Student: The target is a DUF6957 domain-containing protein from an unclassified Pseudomonas: MEELYAVTDLLYKGGSPMPSRDLTENEAIALAEGTKPHKPWCIVKNWIWVDLEVSLEAQEAIQKTGYSPVMMYAHYVINDSKGRFNRGDWVRSTPLLTFAEQCLFETRNTIYVLTGEGTRKNAKPSTLMKIF

The starting minibinder is: NNLSKDEKFMLLLNFYRNVFKKVRNLKYKEEKAEGIDKELAEEIKEEMEEIAEEAKEEYEEYVEELFEEEEDKREAKDFGITLYEDLKDIIN

The two are predicted to dock like this:
Amino acid sequence: MEELYAVTDLLYKGGSPMPSRDLTENEAIALAEGTKPHKPWCIVKNWIWVDLEVSLEAQEAIQKTGYSPVMMYAHYVINDSKGRFNRGDWVRSTPLLTFAEQCLFETRNTIYVLTGEGTRKNAKPSTLMKIF
Amino acid sequence: NNLSKDEKFMLLLNFYRNVFKKVRNLKYKEEKAEGIDKELAEEIKEEMEEIAEEAKEEYEEYVEELFEEEEDKREAKDFGITLYEDLKDIIN
């Protein structure tokens, strides 16, 4: 039950407001493609930046591979360049590689364009893995 | 019968997650209609409210199907109230 409430707290409760961009869909596409024209992109809204609660050693190990101990969850996909998600689907990212332009959340396989208001939270990786 | 308590609660959470998805799709349409067609926006909001009330009733029926012990049913209904309140926050 504690783990279940951790999931609902992550999805629906609290969080710190994050700086955001109010981009149109076309503006979001232009930014993603201007950065890496051949990489898949996914435009989202109602997103959550999740700082992963991991030990210092785990954090250092992750960073040595070129990633940050950060993931993203979005309640709403607006448009996915590869059709992997339909409009209105939720999506959970893999770890962050690069964050740019205040909105380009790049992972290994995808550039997530974070549009509109979002929040920042801390959570254990195990909590985030249960969101499937 | 074959499900643990934790698995049953995950089914209940997933029930509401699908309701949240439906409501967020309608909320997106409501926001697009806002300022253009006030009557359409009001109709969409009413639809979201109806979905929330239907979901609350269906959830309680699902709780009765999933659990035999009254203490477990009470815990599950309390969990559902929390999710219902979060859903109403999205609508309003």
């Amino acid at each position: 039950m504690e783990e279940l409430y951790a999931v609902t707290d992550l999805l629906y409760k609290g969080g710190s407001p994050m700086p955001s961009r109010d981009l149109t869909e076309n503006e979001a596409i232009a930014l993603a493609e201007g950065t890496k024209p051949h990489k898949p992109w996914c435009i989202v809204k109602n997103w959550i930046w999740v700082d992963l609660e991991v030990s210092l050693e785990a954090q250092e190990a992750i960073q040595k591979t070129g990633y940050s101990p950060v993931m993203m969850y979005a309640h709403y996909v607006i448009n996915d360049s590869k059709g992997r998600f339909n409009r209105g689907d939720w999506v959970r990212s893999t770890p962050l590689l690069t964050f740019a332009e205040q909105c380009l959340f790049e992972t290994r396989n995808t550039i997530y364009v974070l549009t509109g208001e979002g929040t920042r939270k801390n959570a254990k990786p195990s909590t985030l893995m249960k969101i499937f | 019968n074959n499900l643990s308590k934790d698995e049953k609660f995950m089914l209940l959470l997933n029930f509401y997650r699908n309701v949240f998805k439906k409501v967020r799709n309608l909320k997106y349409k409501e926001e697009k209609a806002e300022g253009i067609d006030k009557e359409l926006a009001e109709e969409i909001k009413e639809e979201m409210e109806e979905i929330a009330e239907e979901a609350k009733e269906e959830y309680e029926e699902y709780v009765e199907e999933l659990f035999e012990e009254e203490e477990d049913k009470r815990e599950a209904k309390d969990f559902g109230i929390t999710l219902y309140e979060d859903l109403k926050d999205i609508i309003n």

Where do they meet?

Tutor: Binder helices 1 and 3 lie against a helical stretch of the target, from Leu4 to Tyr12. Helix 1 continues across the target's strand residues Lys45, Tyr73 and Tyr76, and loop residues including His75, Asp89 and Trp90. All structures and binding effects here are computed, not measured, and may be mistaken.

Student: What does E31W do? The binder's Glu31 forms a salt bridge with the target's Lys45.

Tutor: It is predicted to impair binding, and the variant cannot be placed reliably on the target. Tryptophan has no negative charge to offer the lysine, which may explain the loss.

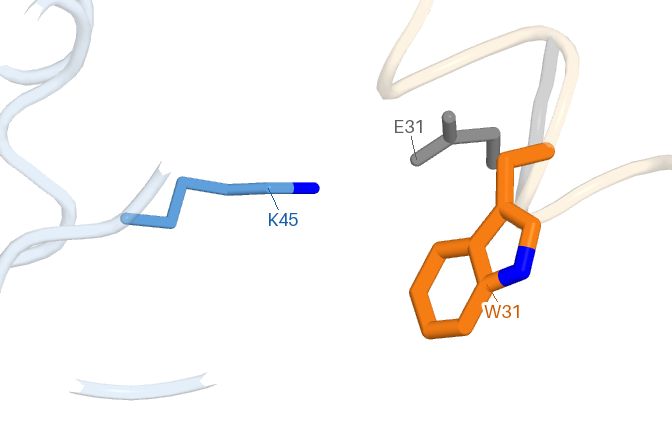
E31W beside target Lys45, overlaid on the earlier pose, with the old side chain gray, the new one orange and target residues blue. Here and below, any dashes link polar atoms that lie close in one sampled model; a bond that most other predictions lack is treated as absent in the text.

Student: How about K21D+Y28F+F79Y? Lys21 pairs with the target's Asp89 and touches Gly88 and Trp90, Tyr28 lies against Lys45 and Tyr76, and Phe79 against Leu4, Tyr5 and Thr8.

Tutor: Predicted affinity decreases, leaving the pose uncertain. Aspartate might repel Asp89, but any of these substitutions could contribute.

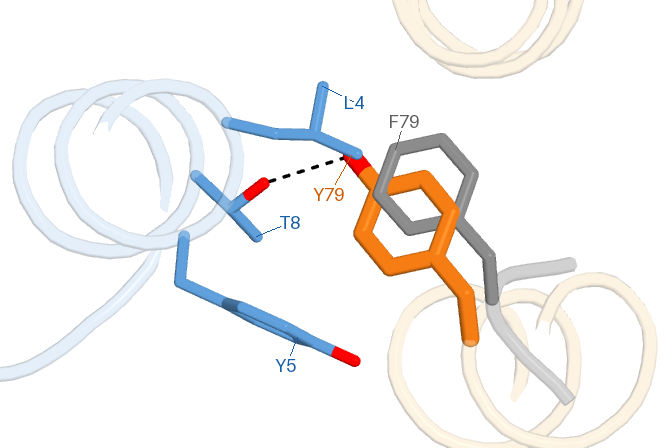
F79Y with target Leu4, Tyr5 and Thr8.

Student: Leu13 in helix 1 rests on the target's Leu4 and Val7. What happens with L13Y?

Tutor: That is predicted to be damaging. No dependable pose emerges, so I can only infer that tyrosine is too bulky or polar for this hydrophobic patch.

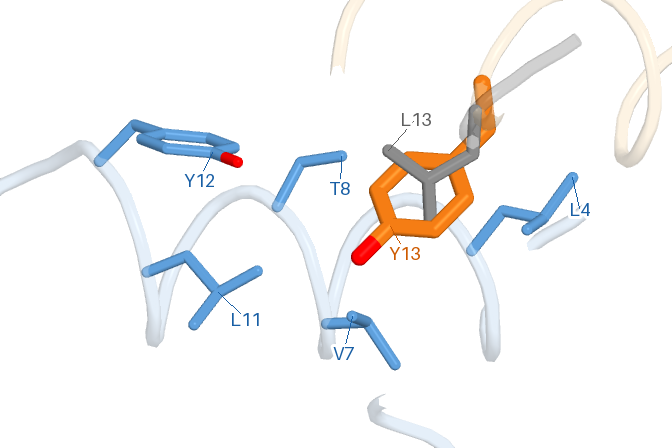
L13Y with target Leu4, Val7 and Thr8.

Student: L13P+R17K+K21M alters Leu13 and Lys21 along with Arg17, which hydrogen-bonds to the target's Tyr73 and the Ile131 backbone, and packs against Trp90 and Ile131. How does it fare?

Tutor: The combination is predicted to impair binding, with no trustworthy placement. Proline tends to disrupt helices and methionine cannot form a salt bridge, though the effects cannot be separated.

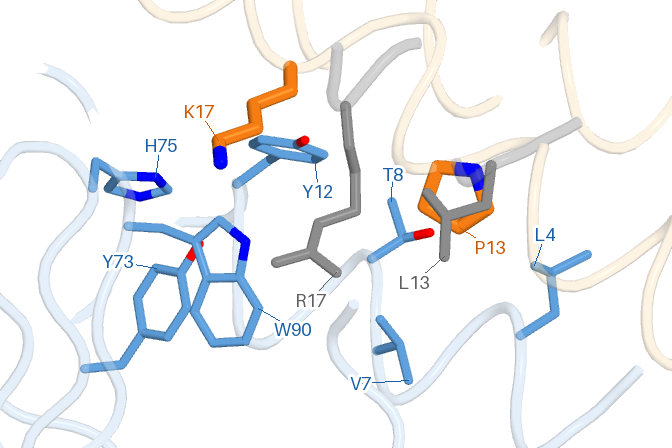
R17K and L13P with target Leu4, Val7, Tyr73 and Trp90.

Student: And R24N, where the binder's arginine leans on the target's His75?

Tutor: Predicted affinity falls and the binding mode is unresolved. A short, polar asparagine probably covers too little of the histidine ring.

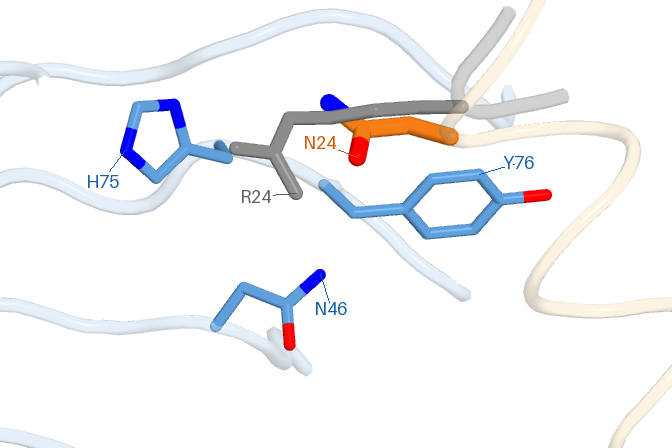
R24N with target Asn46, His75 and Tyr76.

Student: What about K21T, changing only the lysine that pairs with Asp89?

Tutor: It is predicted to be damaging, without a credible pose. Threonine lacks both charge and reach. Every replacement of Lys21 so far removes the positive charge, consistent with that salt bridge mattering.

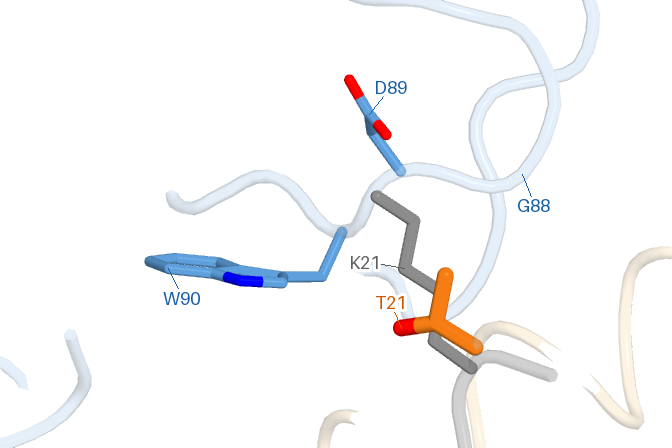
K21T with target Gly88, Asp89 and Trp90.

Student: The binder's Phe20 sits against the target's Tyr12. Does F20Y change anything?

Tutor: The added hydroxyl is predicted to impair binding. It might be poorly accommodated, but with the pose in doubt, the contacts offer no explanation.

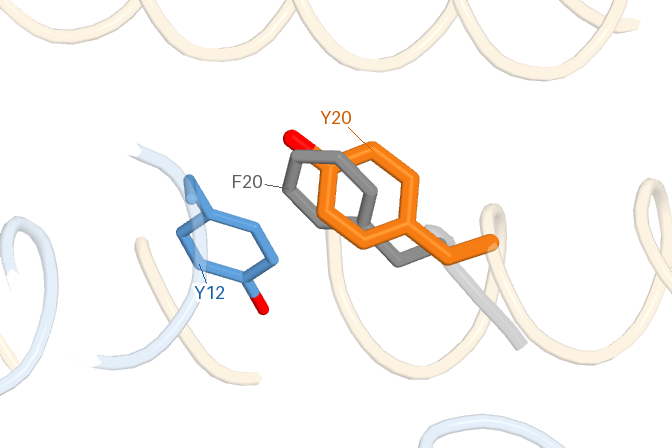
F20Y with target Tyr12.

Student: What does R17M do to the arginine beside Tyr73, Trp90 and Ile131?

Tutor: Predicted affinity decreases, and no clear pose results. Methionine is long and flexible, but presumably cannot stand in for arginine's hydrogen bonds.

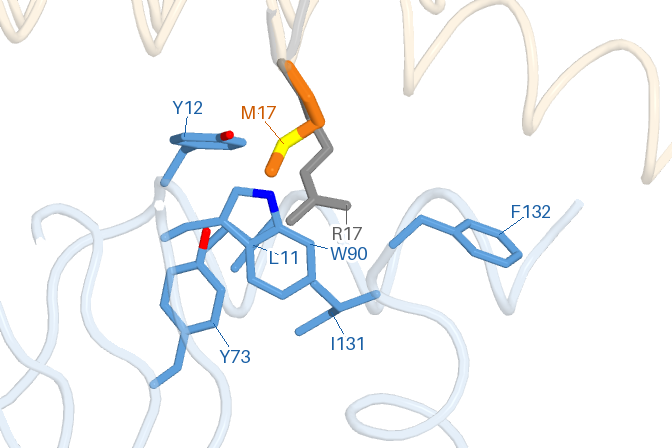
R17M with target Tyr73, Trp90 and Ile131.

Student: Take F9Y+F79T+L83F. Phe9 touches the target's Met1 and Leu4, Phe79 covers Leu4, Tyr5 and Thr8, and Leu83 meets Tyr12.

Tutor: Together they are predicted to be damaging, and the complex is poorly defined. Threonine may leave a gap where the ring was, although the other substitutions could also be responsible.

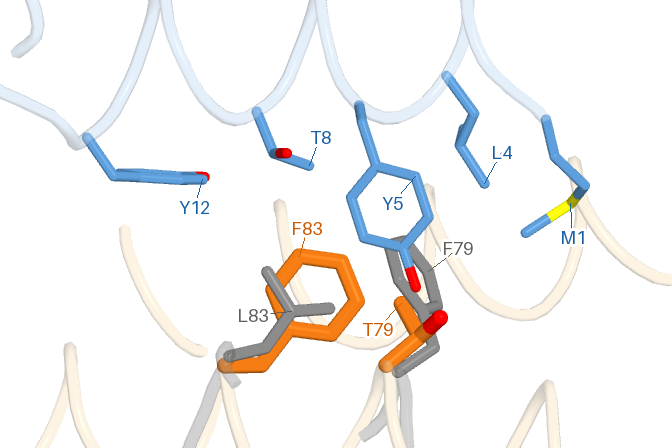
F79T and L83F, overlaid on the earlier pose, with target Leu4, Tyr5, Thr8 and Tyr12.

Student: And N14L+R17L+D86E? Besides Arg17, it changes Asn14, which grazes the target's Phe132, and Asp86, which touches Tyr12 and forms a salt bridge with Lys13.

Tutor: This variant is predicted to impair binding and has no reliable placement. Glutamate keeps the negative charge, while leucine forfeits Arg17's hydrogen bonding. The latter is a plausible cause, but is not isolated here.

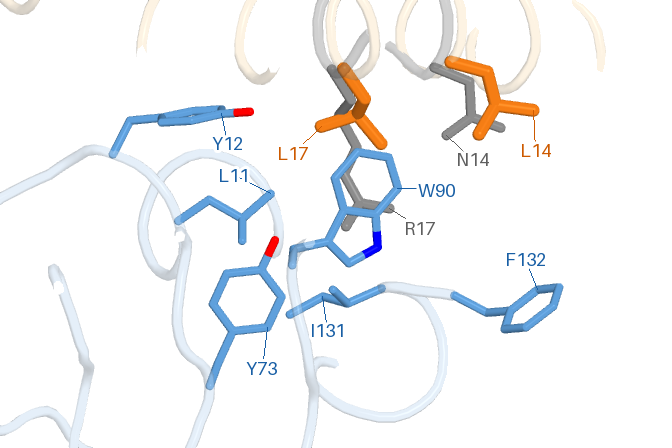
R17L and N14L, overlaid on the earlier pose, with target Tyr73, Trp90 and Phe132.

Student: What about R17K alone, keeping a positive charge near Tyr73 and Ile131?

Tutor: Predicted affinity drops, with an uncertain pose. Charge alone seems insufficient. Arginine's broad guanidinium group can bridge separated acceptors in a way that lysine's compact amine may not.

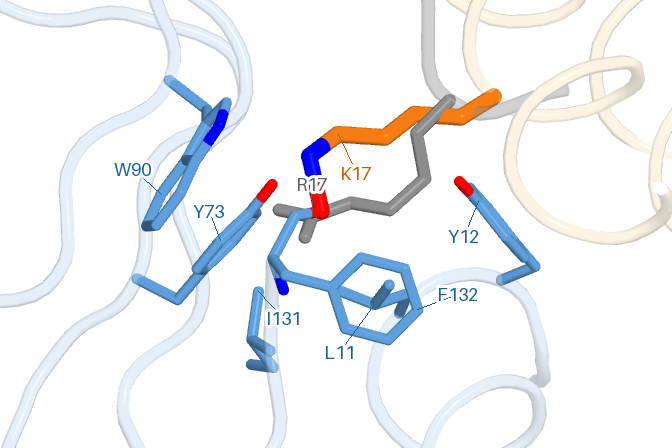
R17K with target Tyr73, Trp90 and Ile131.

Student: R17V puts a branched side chain in that spot by Trp90. What follows?

Tutor: It is predicted to be damaging, again without a convincing pose. Valine probably falls short of arginine's partners, and it is less suited to a helix.

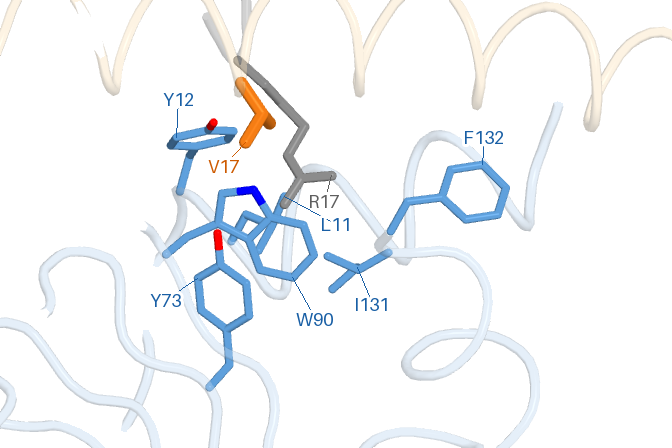
R17V with target Tyr73, Trp90 and Ile131.

Student: And R17A, trimming the same arginine to a methyl group?

Tutor: Predicted affinity decreases and the placement stays doubtful. Alanine suits helices well, so the missing side-chain interactions are the likelier cause.

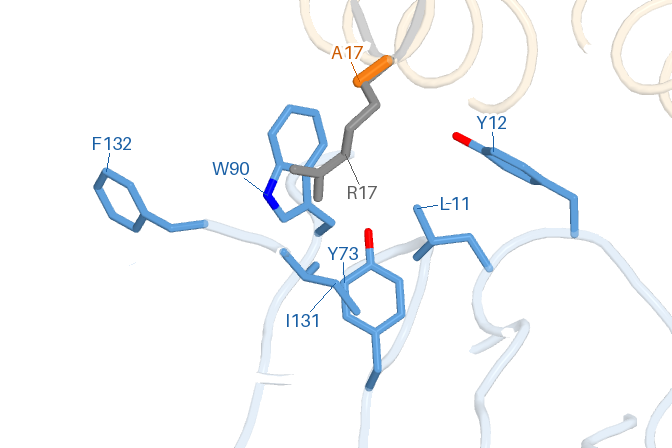
R17A, overlaid on the earlier pose, with target Tyr73, Trp90 and Ile131.

Student: How does F79M do on its own, against the target's Leu4, Tyr5 and Thr8?

Tutor: It is predicted to impair binding, with no settled pose. Phenylalanine's flat, nonpolar ring may fit here better than a flexible chain does. The starting sequence remains the best design so far.

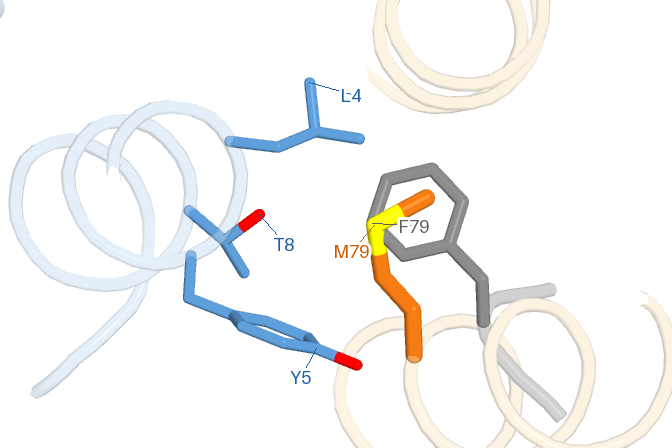
F79M with target Leu4, Tyr5 and Thr8.

Student: What about R24F, at the arginine that touches His75?

Tutor: Predicted affinity increases greatly. Phe24 packs against the target's Asn46 as well as His75, suggesting that a broad nonpolar face suits this spot better than arginine or asparagine.

Other binder residues adjust. Asn25 trades its hydrogen bond to Tyr76 for one to the Gly88 backbone, while now packing on Tyr76, and Tyr28 reaches Ile78. Arg17 loses its packing against Ile131, and Glu75 loses Met1. R24F is carried forward in the best design so far.

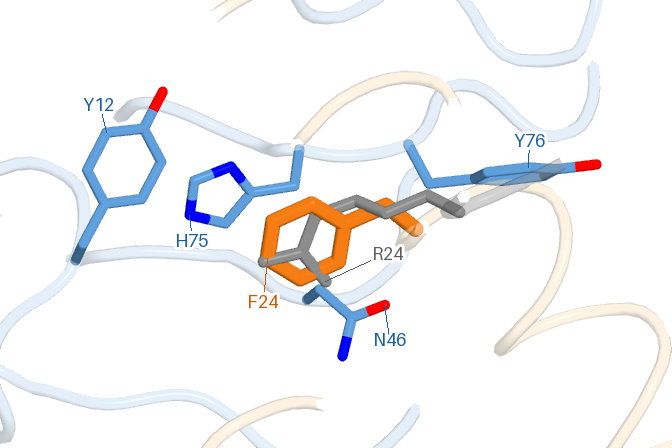
R24F with target Asn46, His75 and Tyr76.

Student: On that background, what does F9M+Y28D+T82Y do? Phe9 touches the target's Met1 and Leu4, and Thr82 touches Tyr5. Tyr28 lies against Lys45, Tyr76 and Ile78, and hydrogen-bonds to Arg87.

Tutor: The set is predicted to be advantageous. Met9 keeps the same partners. Asp28 gives up Ile78 and Arg87 but forms a salt bridge with Lys45 and a hydrogen bond to Tyr76. Tyr82 spreads over Tyr5, Thr8, Asp9 and Lys13, hydrogen-bonding to Asp9.

The new polar pairings and broader packing may outweigh a possible repulsion between the binder's Lys32 and the target's Arg87, now close together. No single substitution can take the credit, and all are kept.

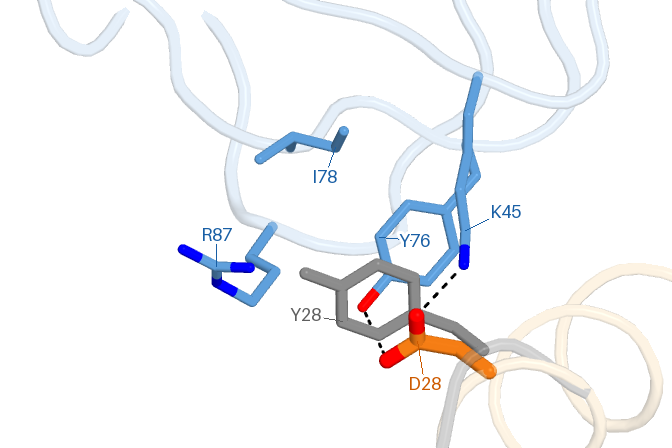
Y28D with target Lys45, Tyr76, Ile78 and Arg87.

Student: What happens when D86L is added? Asp86 touches the target's Tyr12 and Lys13, with a salt bridge to the lysine.

Tutor: It is predicted to improve binding, and it is kept. Leu86 retains both neighbors without the salt bridge. Leucine probably suits the tyrosine ring and the lysine's hydrocarbon stem, whereas an exposed charge pair may be worth little. Packing also shifts: the binder's Arg17 gains Tyr12, while Leu83 loses it.

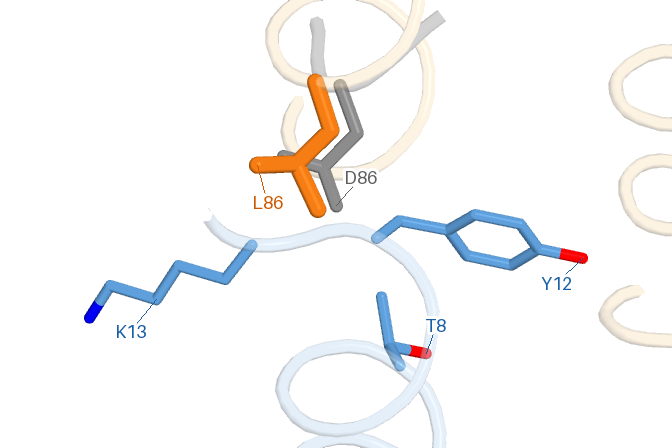
D86L with target Thr8, Tyr12 and Lys13.

Student: Which design is best overall?

Tutor: The one carrying F9M+R24F+Y28D+T82Y+D86L, which is predicted to bind far better than the start, with a confidently modelled interface: NNLSKDEKMMLLLNFYRNVFKKVFNLKDKEEKAEGIDKELAEEIKEEMEEIAEEAKEEYEEYVEELFEEEEDKREAKDFGIYLYELLKDIIN

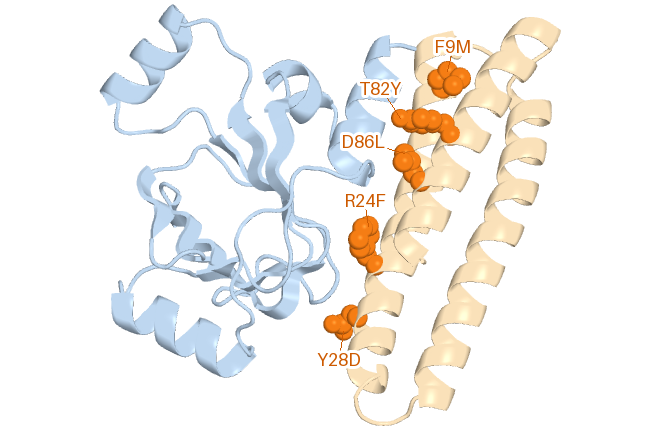
The final complex, with the target pale blue, the binder pale orange and side chains that differ from the start as orange spheres.

Student: So what does this target want from a binder?

Tutor: The predictions favor nonpolar coverage of the target's helix: Leu13 against Leu4 and Val7, Phe79 against Leu4 and Tyr5, and Phe20 and Leu86 around Tyr12. They strongly favor phenylalanine at binder position 24, against Asn46 and His75.

They also favor specific polar partners: Arg17 for Tyr73 and the nearby target backbone, Lys21 for Asp89, and Glu31 for Lys45. Met9, Asp28 and Tyr82 are supported only as a group.

They argue against replacing Arg17, even with lysine, and against threonine at 21, asparagine at 24, tryptophan at 31, methionine at 79, or tyrosine at 13 or 20. Those variants lack dependable poses, so the reasons to avoid them remain inferences.